Q: An isoleucine on one strand of the target has binder side chains clustered around it. Which proteins are these?

A: The target is the chemotaxis protein CheW from a Calditrichota bacterium, and the binder is a helical minibinder of 75 residues. Every structure and binding effect here is computed, and however plausible, none is measured.

Q: Here is the target: MQTTNGRNAQEIERFSIFELSGKLFGLDIIYSREVIPLPRFTPLPNSDEIFYGVFNNRGEIFPLVDISPILGLPAKQIQSDDMVILVEKEEGFCVGVLVDKIHSIIYVEQNELKSPRGLVSRTMENFLNGLIINGPNMIHILDIESLFKTKQLLAHY

And the starting binder: SREEFEEALRRLLEEFRERLAEEGLGDVLGRIEDDFEEIREAMLELHEEYPDVSDEQFLKLFEFFLNFFAARAAQ

The predicted pose of the binder on its target:
């Protein structure tokens, strides 16, 4: 039995692709609970650039957030045709992430992820697991664990 | 019950204040107390508006906002 199986045993990663701020992002589908059109939401006090309010989806209440500023991007302007990804790290509380568009799921080998170092801002780099580069297209693969641990997007609820 | 939920919100907020003080963020707390009270009142209104949502979910939501406001103020 050989212990060199790591190269030949590389896992296939599955990413849901979305657009935000003119960029392509990938989210590991294990964190994506549901994708819905922008729902009606209740604005809350002192919610502005990152947090818009809350919404009830079939008896569960979720915060509606814009991760753009966390990534070093301009705060998103809400559009009526926006989409929301319900992102859940573990069983428990979900966060509704506001995005511009949803695209297809892609399948890649883990060794196809490129380092973002030197290719994106340091702020963005802190929240990426890698890049998928396909010609002119650059897909920013989110590190959901790091995103949920940021002081700007609660890691401990 | 409404009263049990109000008490649960109060206890969670007090525990959060103690955590901030222990982490040396007591001055941050002084800057955002009004925000905390506003969001607590919003939780009570949402609790009435959405009777199909559990108290546990509202408490998790409340803690999310407490952490969000504290993190923003500490920057």
């Amino acid at each position: 039995m050989q212990t060199t199986n790591g190269r030949n045993a590389q896992e296939i990663e599955r990413f849901s692709i979305f657009e935000l701020s003119g960029k392509l992002f990938g989210l590991d589908i294990i964190y994506s609970r549901e994708v819905i059109p922008l729902p009606r939401f209740t604005p809350l006090p002192n919610s502005d650039e990152i947090f818009y309010g809350v919404f009830n989806n079939r008896g569960e209440i979720f915060p509606l957030v814009d991760i753009s500023p966390i990534l070093g991007l301009p705060a998103k302007q809400i559009q009526s045709d926006d989409m929301v990804i319900l992102v859940e790290k573990e069983e428990g509380f979900c966060v509704g992430v506001l995005v511009d568009k949803i695209h297809s799921i892609i399948y890649v080998e883990q060794n196809e992820l490129k380092s973002p170092r030197g290719l994106v801002s340091r702020t963005m780099e802190n929240f990426l697991n890698g890049l998928i580069i396909n010609g002119p297209n650059m897909i920013h693969i989110l590190d959901i664990e790091s995103l949920f641990k940021t002081k700007q997007l609660l890691a401990h609820y | 019950s409404r009263e049990e939920f109000e008490e649960a919100l109060r206890r969670l907020l007090e525990e959060f204040r103690e955590r901030l003080a222990e982490e040396g963020l007591g001055d941050v707390l002084g800057r955002i107390e009004d925000d905390f009270e506003e969001i607590r009142e919003a939780m009570l209104e949402l609790h009435e508006e959405y009777p199909d949502v559990s108290d546990e979910q509202f408490l998790k939501l409340f803690e999310f906002f407490l952490n969000f406001f504290a993190a923003r103020a500490a920057q």

What does Met43Phe/Ala70Val do? Met43, in helix 2, grazes target Leu44, while Ala70, in helix 3, has no steady contact.

A: The pair comes out ahead in the prediction and is kept. Phe43 still only grazes Leu44, and Val70 makes no lasting contact. Binder Ala42 and Phe65 gain packing on target Pro45 and Pro63, respectively, so the benefit may be indirect.

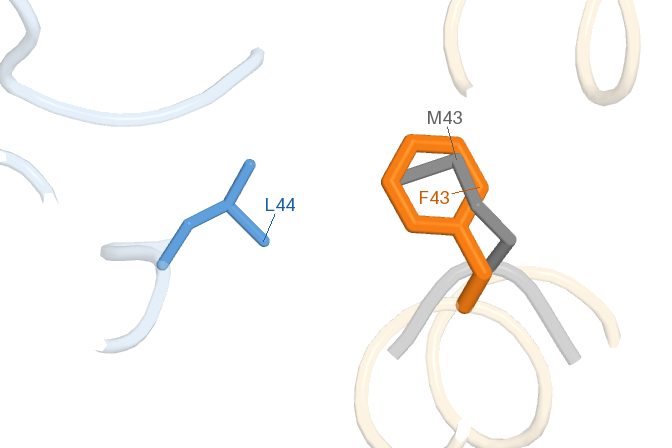
Met43Phe beside target Leu44, with the old side chain gray, the new one orange and the target blue. The close-ups each come from a single predicted structure, whose polar contacts are dashed; only those that persist from model to model count as bonds in the text.

Q: And Glu38Met/Phe43Glu? In helix 2, Glu38 lies against target Pro45 and hydrogen-bonds to Asn46.

A: This is predicted to bind far worse than the best design so far. Met38 keeps packing but loses the hydrogen bond, Glu43 leaves Leu44, and the binder shifts. A charge probably suits that leucine poorly, though either replacement could be responsible.

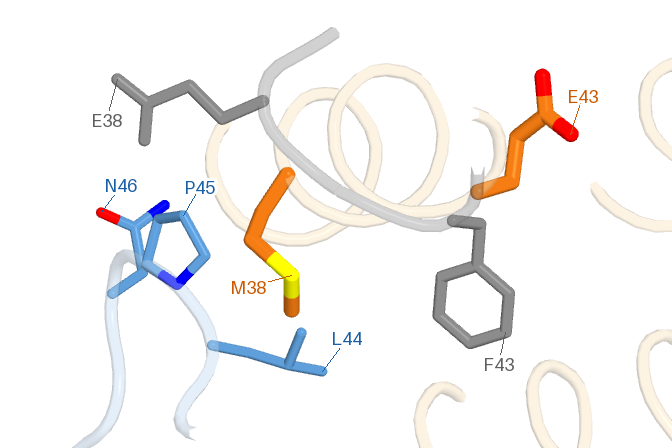
Glu38Met/Phe43Glu with target Leu44, Pro45 and Asn46.

Q: What about Phe64Val/Ala71Ser, in helix 3? Phe64 touches target Phe51, Pro63, Phe93 and Tyr157, and Ala71 touches Lys151.

A: Predicted binding is about the same, so neither is kept. Ser71 lets go of Lys151, but Val64 retains both target phenylalanines, which may be enough.

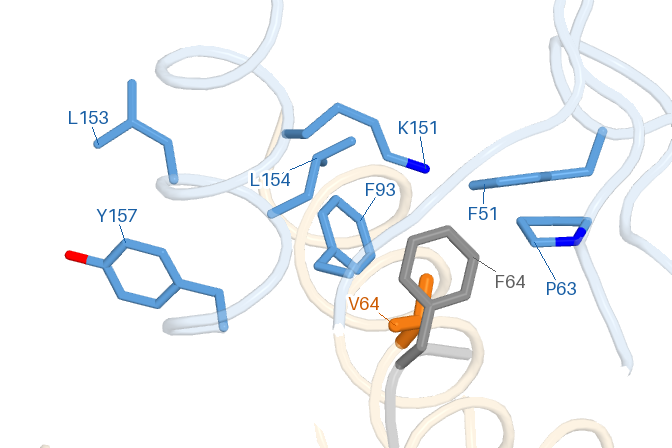
Phe64Val near target Phe51, Pro63, Phe93 and Tyr157.

Q: How does Ile39Leu/Tyr50Trp fare? Ile39, in helix 2, contacts target Leu44 and Pro45. Tyr50, in the following loop, hydrogen-bonds to target Thr42 and rests on Asn56 and Ile61.

A: It outperforms the best design so far in silico, and both replacements carry forward. Leu39 keeps Leu44, which binder Phe43 now also packs against. Trp50 gives up the hydrogen bond but adds target Val54 and Phe55. Its broader ring plausibly covers the strand better, although its effect is not isolated.

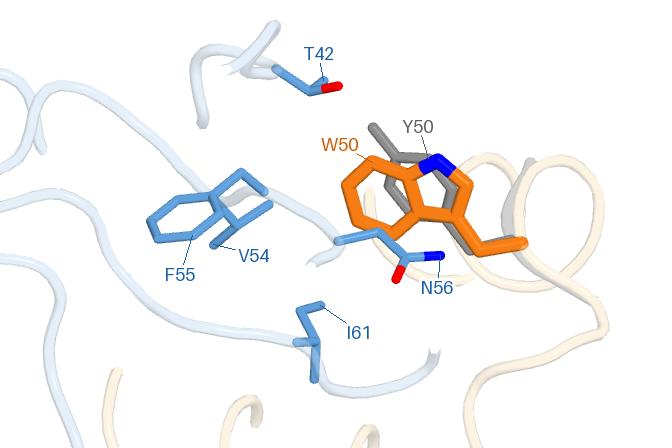
Tyr50Trp with target Thr42, Val54, Phe55, Asn56 and Ile61.

Q: Next is Gln57Glu/Phe58Trp, in helix 3. Gln57 hydrogen-bonds to the backbone of target Gly59 and Ile61 and touches Glu60, while Phe58 sits on Ile61.

A: The step is predicted to weaken binding greatly. Trp58 stays on Ile61, but Glu57 loses the backbone bonds and brings a negative charge near Glu60. The likely trouble is that glutamate both repels that neighbor and lacks glutamine's hydrogen-bond donor.

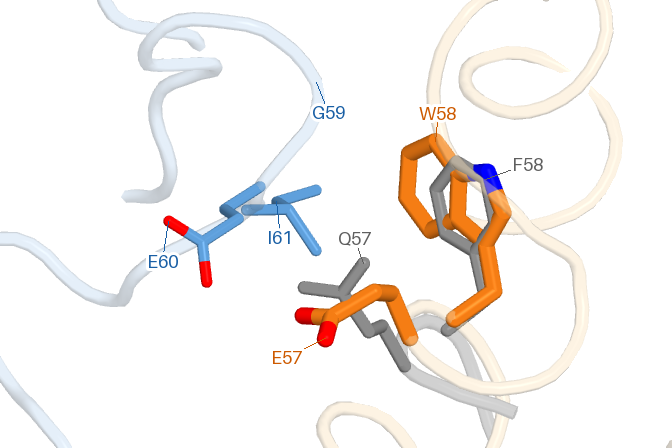
Gln57Glu/Phe58Trp beside target Gly59, Glu60 and Ile61.

Q: Consider Ala42Gly/Glu49Asp/Phe64Ala/Phe65Tyr. In helix 2, Ala42 touches target Pro45 and Glu49 brushes Thr42. Phe64 meets target Phe51, Phe93 and Tyr157, and Phe65 meets Leu44, Ser47, Phe51, Val54 and Pro63.

A: These come out behind in the prediction. Gly42 and Asp49 lose contact, and Ala64 reaches only target His156. Tyr65 hydrogen-bonds to that histidine but leaves Ser47, Val54 and Pro63. Thinner hydrophobic packing is a plausible cause.

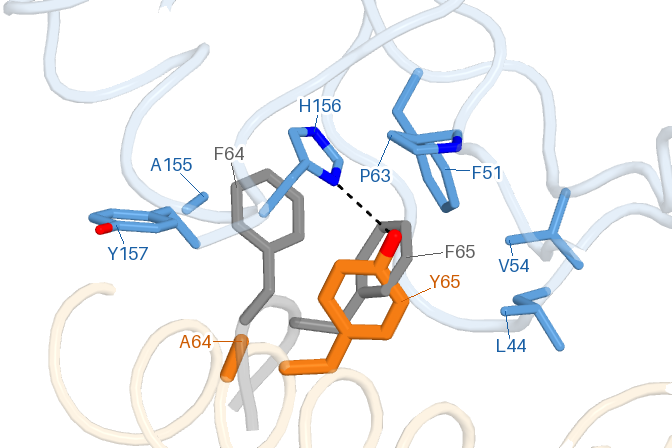
Phe64Ala/Phe65Tyr near target Leu44, Phe51, Val54, Pro63 and His156.

Q: What happens with Trp50Phe/Phe64Trp? Trp50 covers target Val54, Phe55, Asn56 and Ile61, and Phe64 still meets Phe51, Phe93 and Tyr157.

A: The combination underperforms in silico. Trp64 trades Tyr157 for target Pro63, Val95 and Leu154, while Phe50 loses Val54 and Phe55. That fits a preference for tryptophan at binder position 50, though extra bulk at 64 could also be costly.

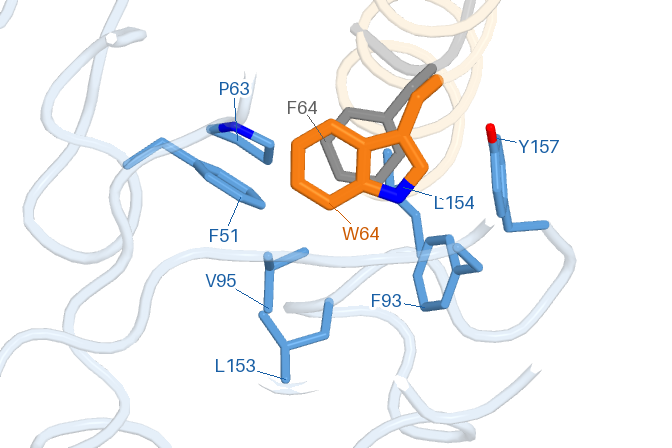
Phe64Trp among target Phe51, Pro63, Phe93, Val95 and Leu154.

Q: And Glu38Phe/Leu46Phe, in helix 2? Glu38 engages target Pro45 and Asn46, and Leu46 lies on Thr42 and Val54.

A: They are predicted to impair binding. Phe38 touches Asn46 without a hydrogen bond. Phe46 adds target Leu44, but binder Phe43 loses it, so the ring may simply displace a neighbor.

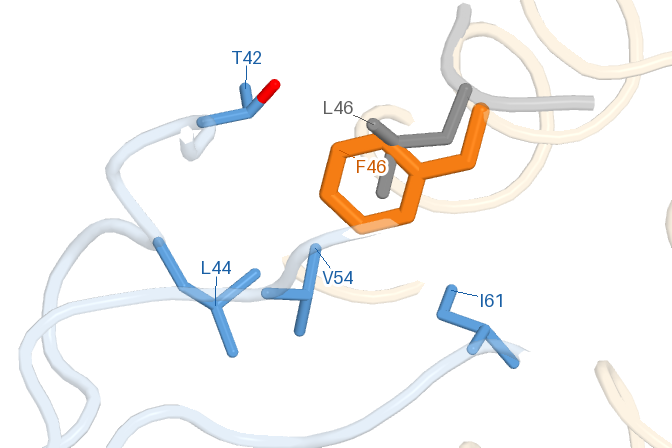
Leu46Phe with target Thr42, Leu44 and Val54.

Q: What follows from Leu13Ile/Lys60Arg/Phe68Asp/Ala74Leu? Leu13, in helix 1, has no steady contact. In helix 3, neither does Ala74, while Lys60 skims target Phe93 and Phe68 rests on Ser47 and Phe51.

A: This set is predicted to strengthen binding and becomes the best design so far. Ile13 stays off the target, and Arg60 skims target Gly92. Asp68 hydrogen-bonds to the backbone of target Asp48, despite their like charges. Leu74 and helix 1 residues Phe16, Arg19 and Leu20 gather around the target's terminal Tyr157. Enclosing that ring may help, but no single replacement can take the credit.

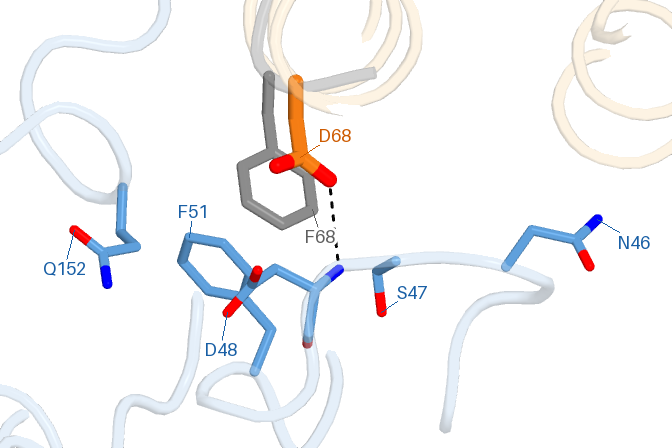
Phe68Asp near target Ser47, Asp48 and Phe51.

Q: Take Val53Thr/Leu61Phe/Asp68His/Val70Tyr. Loop residue Val53 contacts target Gly59 and Ile61. In helix 3, Leu61 contacts target Val54, Ile61 and Pro63, Asp68 bonds to Asp48, and Val70 now touches Tyr157.

A: The design comes out far behind in the prediction. Thr53 adds hydrogen bonds to target Asn56 and Gly59, and His68 keeps the backbone bond. However, Phe61 swaps Val54 for target Phe62 and Phe93, and both Tyr70 and helix 1 lose Tyr157. The larger rings may disturb the fit.

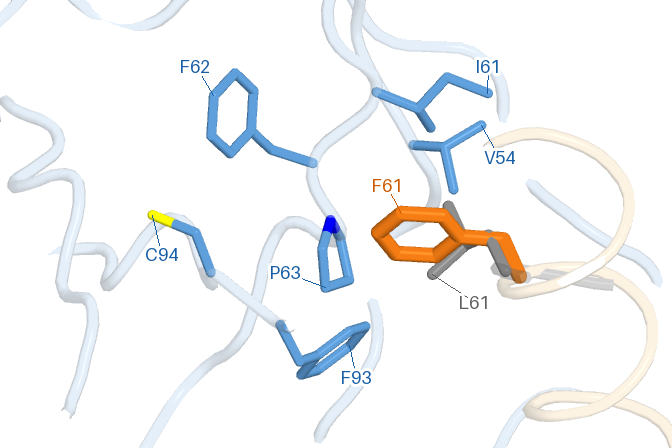
Leu61Phe among target Val54, Ile61, Phe62, Pro63 and Phe93.

Q: What about Phe58Met/Asp68Asn? Phe58 sits on target Ile61, and Asp68 bonds to the Asp48 backbone.

A: There is little change in silico, and neither is adopted. Met58 still covers Ile61, so a ring seems optional. Asn68 bonds to the backbone of target Gln152 instead. Any relief from repulsion may be offset by binder Arg72 losing its salt bridge to Asp48.

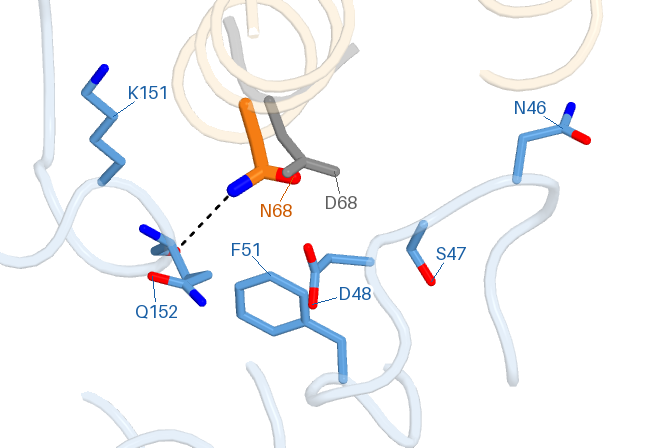
Asp68Asn near target Asp48 and Gln152.

Q: And Asn67Phe/Gln75Lys? Asn67, in helix 3, hydrogen-bonds to the backbone of target Ala155 and touches His156. The terminal Gln75 grazes target Lys151.

A: The prediction is roughly level, so the best design so far stands. Phe67 keeps only His156, Lys75 still grazes Lys151, and helix 1 releases Tyr157. Those lost contacts therefore look dispensable here.

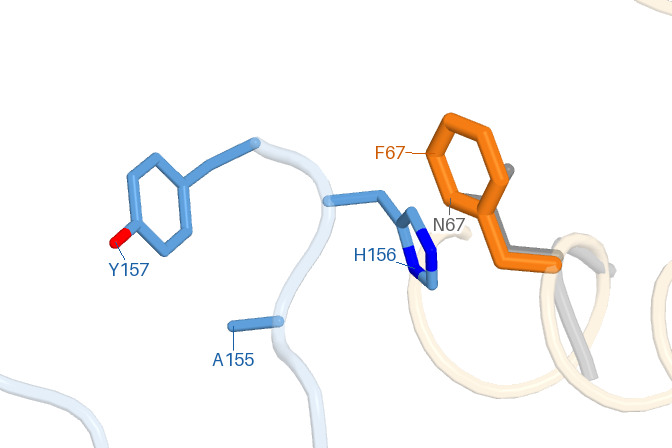
Asn67Phe beside target Ala155, His156 and Tyr157.

Q: How does Leu46Phe/Gln57Phe do? Leu46 lies on target Thr42 and Val54, and Gln57 bonds to the Gly59 and Ile61 backbone.

A: It is predicted to bind worse. Phe46 again takes target Leu44 from binder Phe43, while Phe57 touches Glu60 but cannot hydrogen-bond through its ring. Crowding and lost backbone bonds could both contribute.

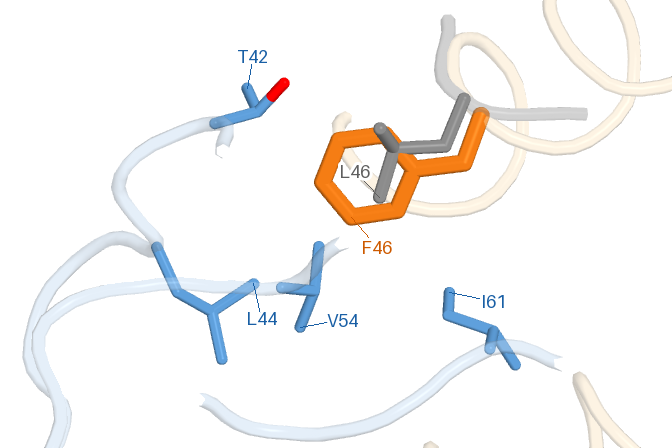
Leu46Phe near target Thr42, Leu44, Val54 and Ile61.

Q: What does Leu39Asn/Phe65Asp do? Both old residues pack against target Leu44, and Phe65 also meets Ser47, Phe51 and Val54.

A: It underperforms by a wide margin in silico. Asn39 and Asp65 hardly reach Leu44, and helix 1 loses target Tyr157. Short polar side chains probably leave this hydrophobic patch poorly covered.

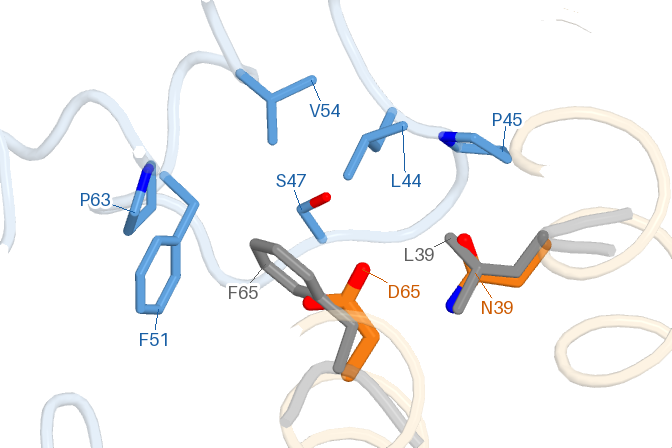
Leu39Asn/Phe65Asp near target Leu44, Pro45, Phe51 and Val54.

Q: And Leu20Ala/Glu38Gln/Leu61Lys/Asn67Ser? Leu20 touches target Tyr157, Glu38 bonds to Asn46, Leu61 covers Val54, Ile61 and Pro63, and Asn67 bonds to Ala155.

A: Together they are predicted to impair binding severely. Ala20 and Ser67 lose contact, Gln38 keeps only target Pro45, and Lys61 leaves Val54. A charge on this nonpolar surface is one likely cost among several.

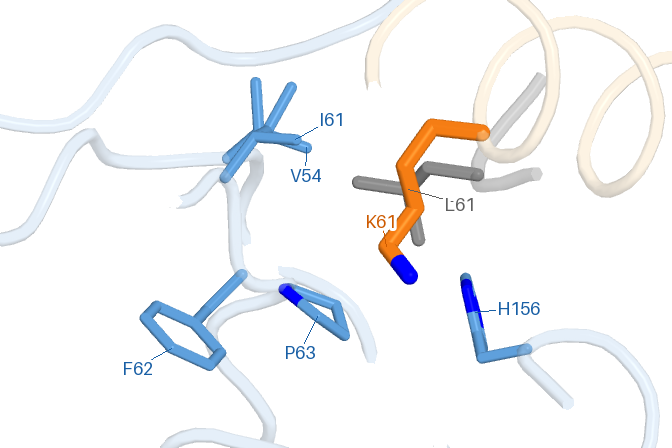
Leu61Lys near target Val54, Ile61 and Pro63.

Q: What about Asp68Ser/Phe69Ile, in helix 3? Asp68 bonds to the backbone of target Asp48, and Phe69 lies against Asn46.

A: Predicted binding is essentially unchanged, and neither is kept. Both new side chains merely brush those partners, and binder Arg72 trades its salt bridge for a bond to the backbone of target Ser47. This edge seems tolerant.

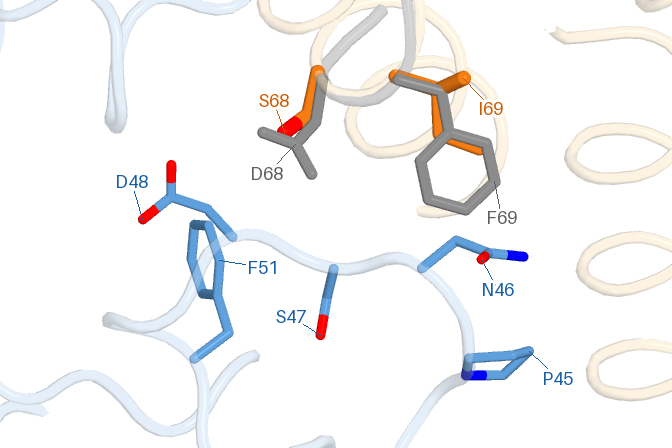
Asp68Ser/Phe69Ile near target Asn46, Ser47 and Asp48.

Q: Which design is best overall?

A: The one carrying Leu13Ile/Ile39Leu/Met43Phe/Tyr50Trp/Lys60Arg/Phe68Asp/Ala70Val/Ala74Leu. It is predicted to bind far better than the start, with a confidently modelled interface: SREEFEEALRRLIEEFRERLAEEGLGDVLGRIEDDFEELREAFLELHEEWPDVSDEQFLRLFEFFLNDFVARALQ

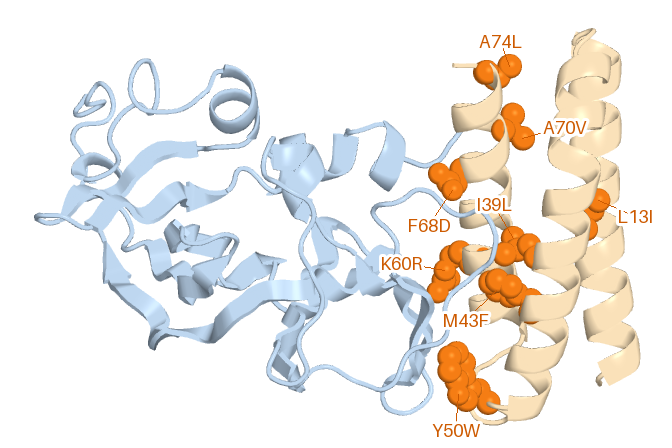
The final complex, with the target pale blue, the binder pale orange and the changed side chains as orange spheres.

Q: What does this target want from a binder?

A: The predictions favor hydrophobic cover over target Leu44, Phe51, Val54, Ile61 and Pro63. The binder supplies it with leucines at 39, 46 and 61, phenylalanines at 43 and 65, and tryptophan at 50. They also favor hydrogen bonds from binder Gln57 to the target's backbone and from Glu38 to target Asn46.

Binder positions 58 and 64 appear to accept smaller hydrophobic residues, methionine and valine respectively, and 67 to 69 are fairly permissive. Binder Val70 and Leu74 on target Tyr157 may help. Since replacements come in groups, these preferences are inferences, but the predictions argue against charges on the hydrophobic patch, an acid beside target Glu60, and aromatic rings in place of binder Leu46 or Leu61.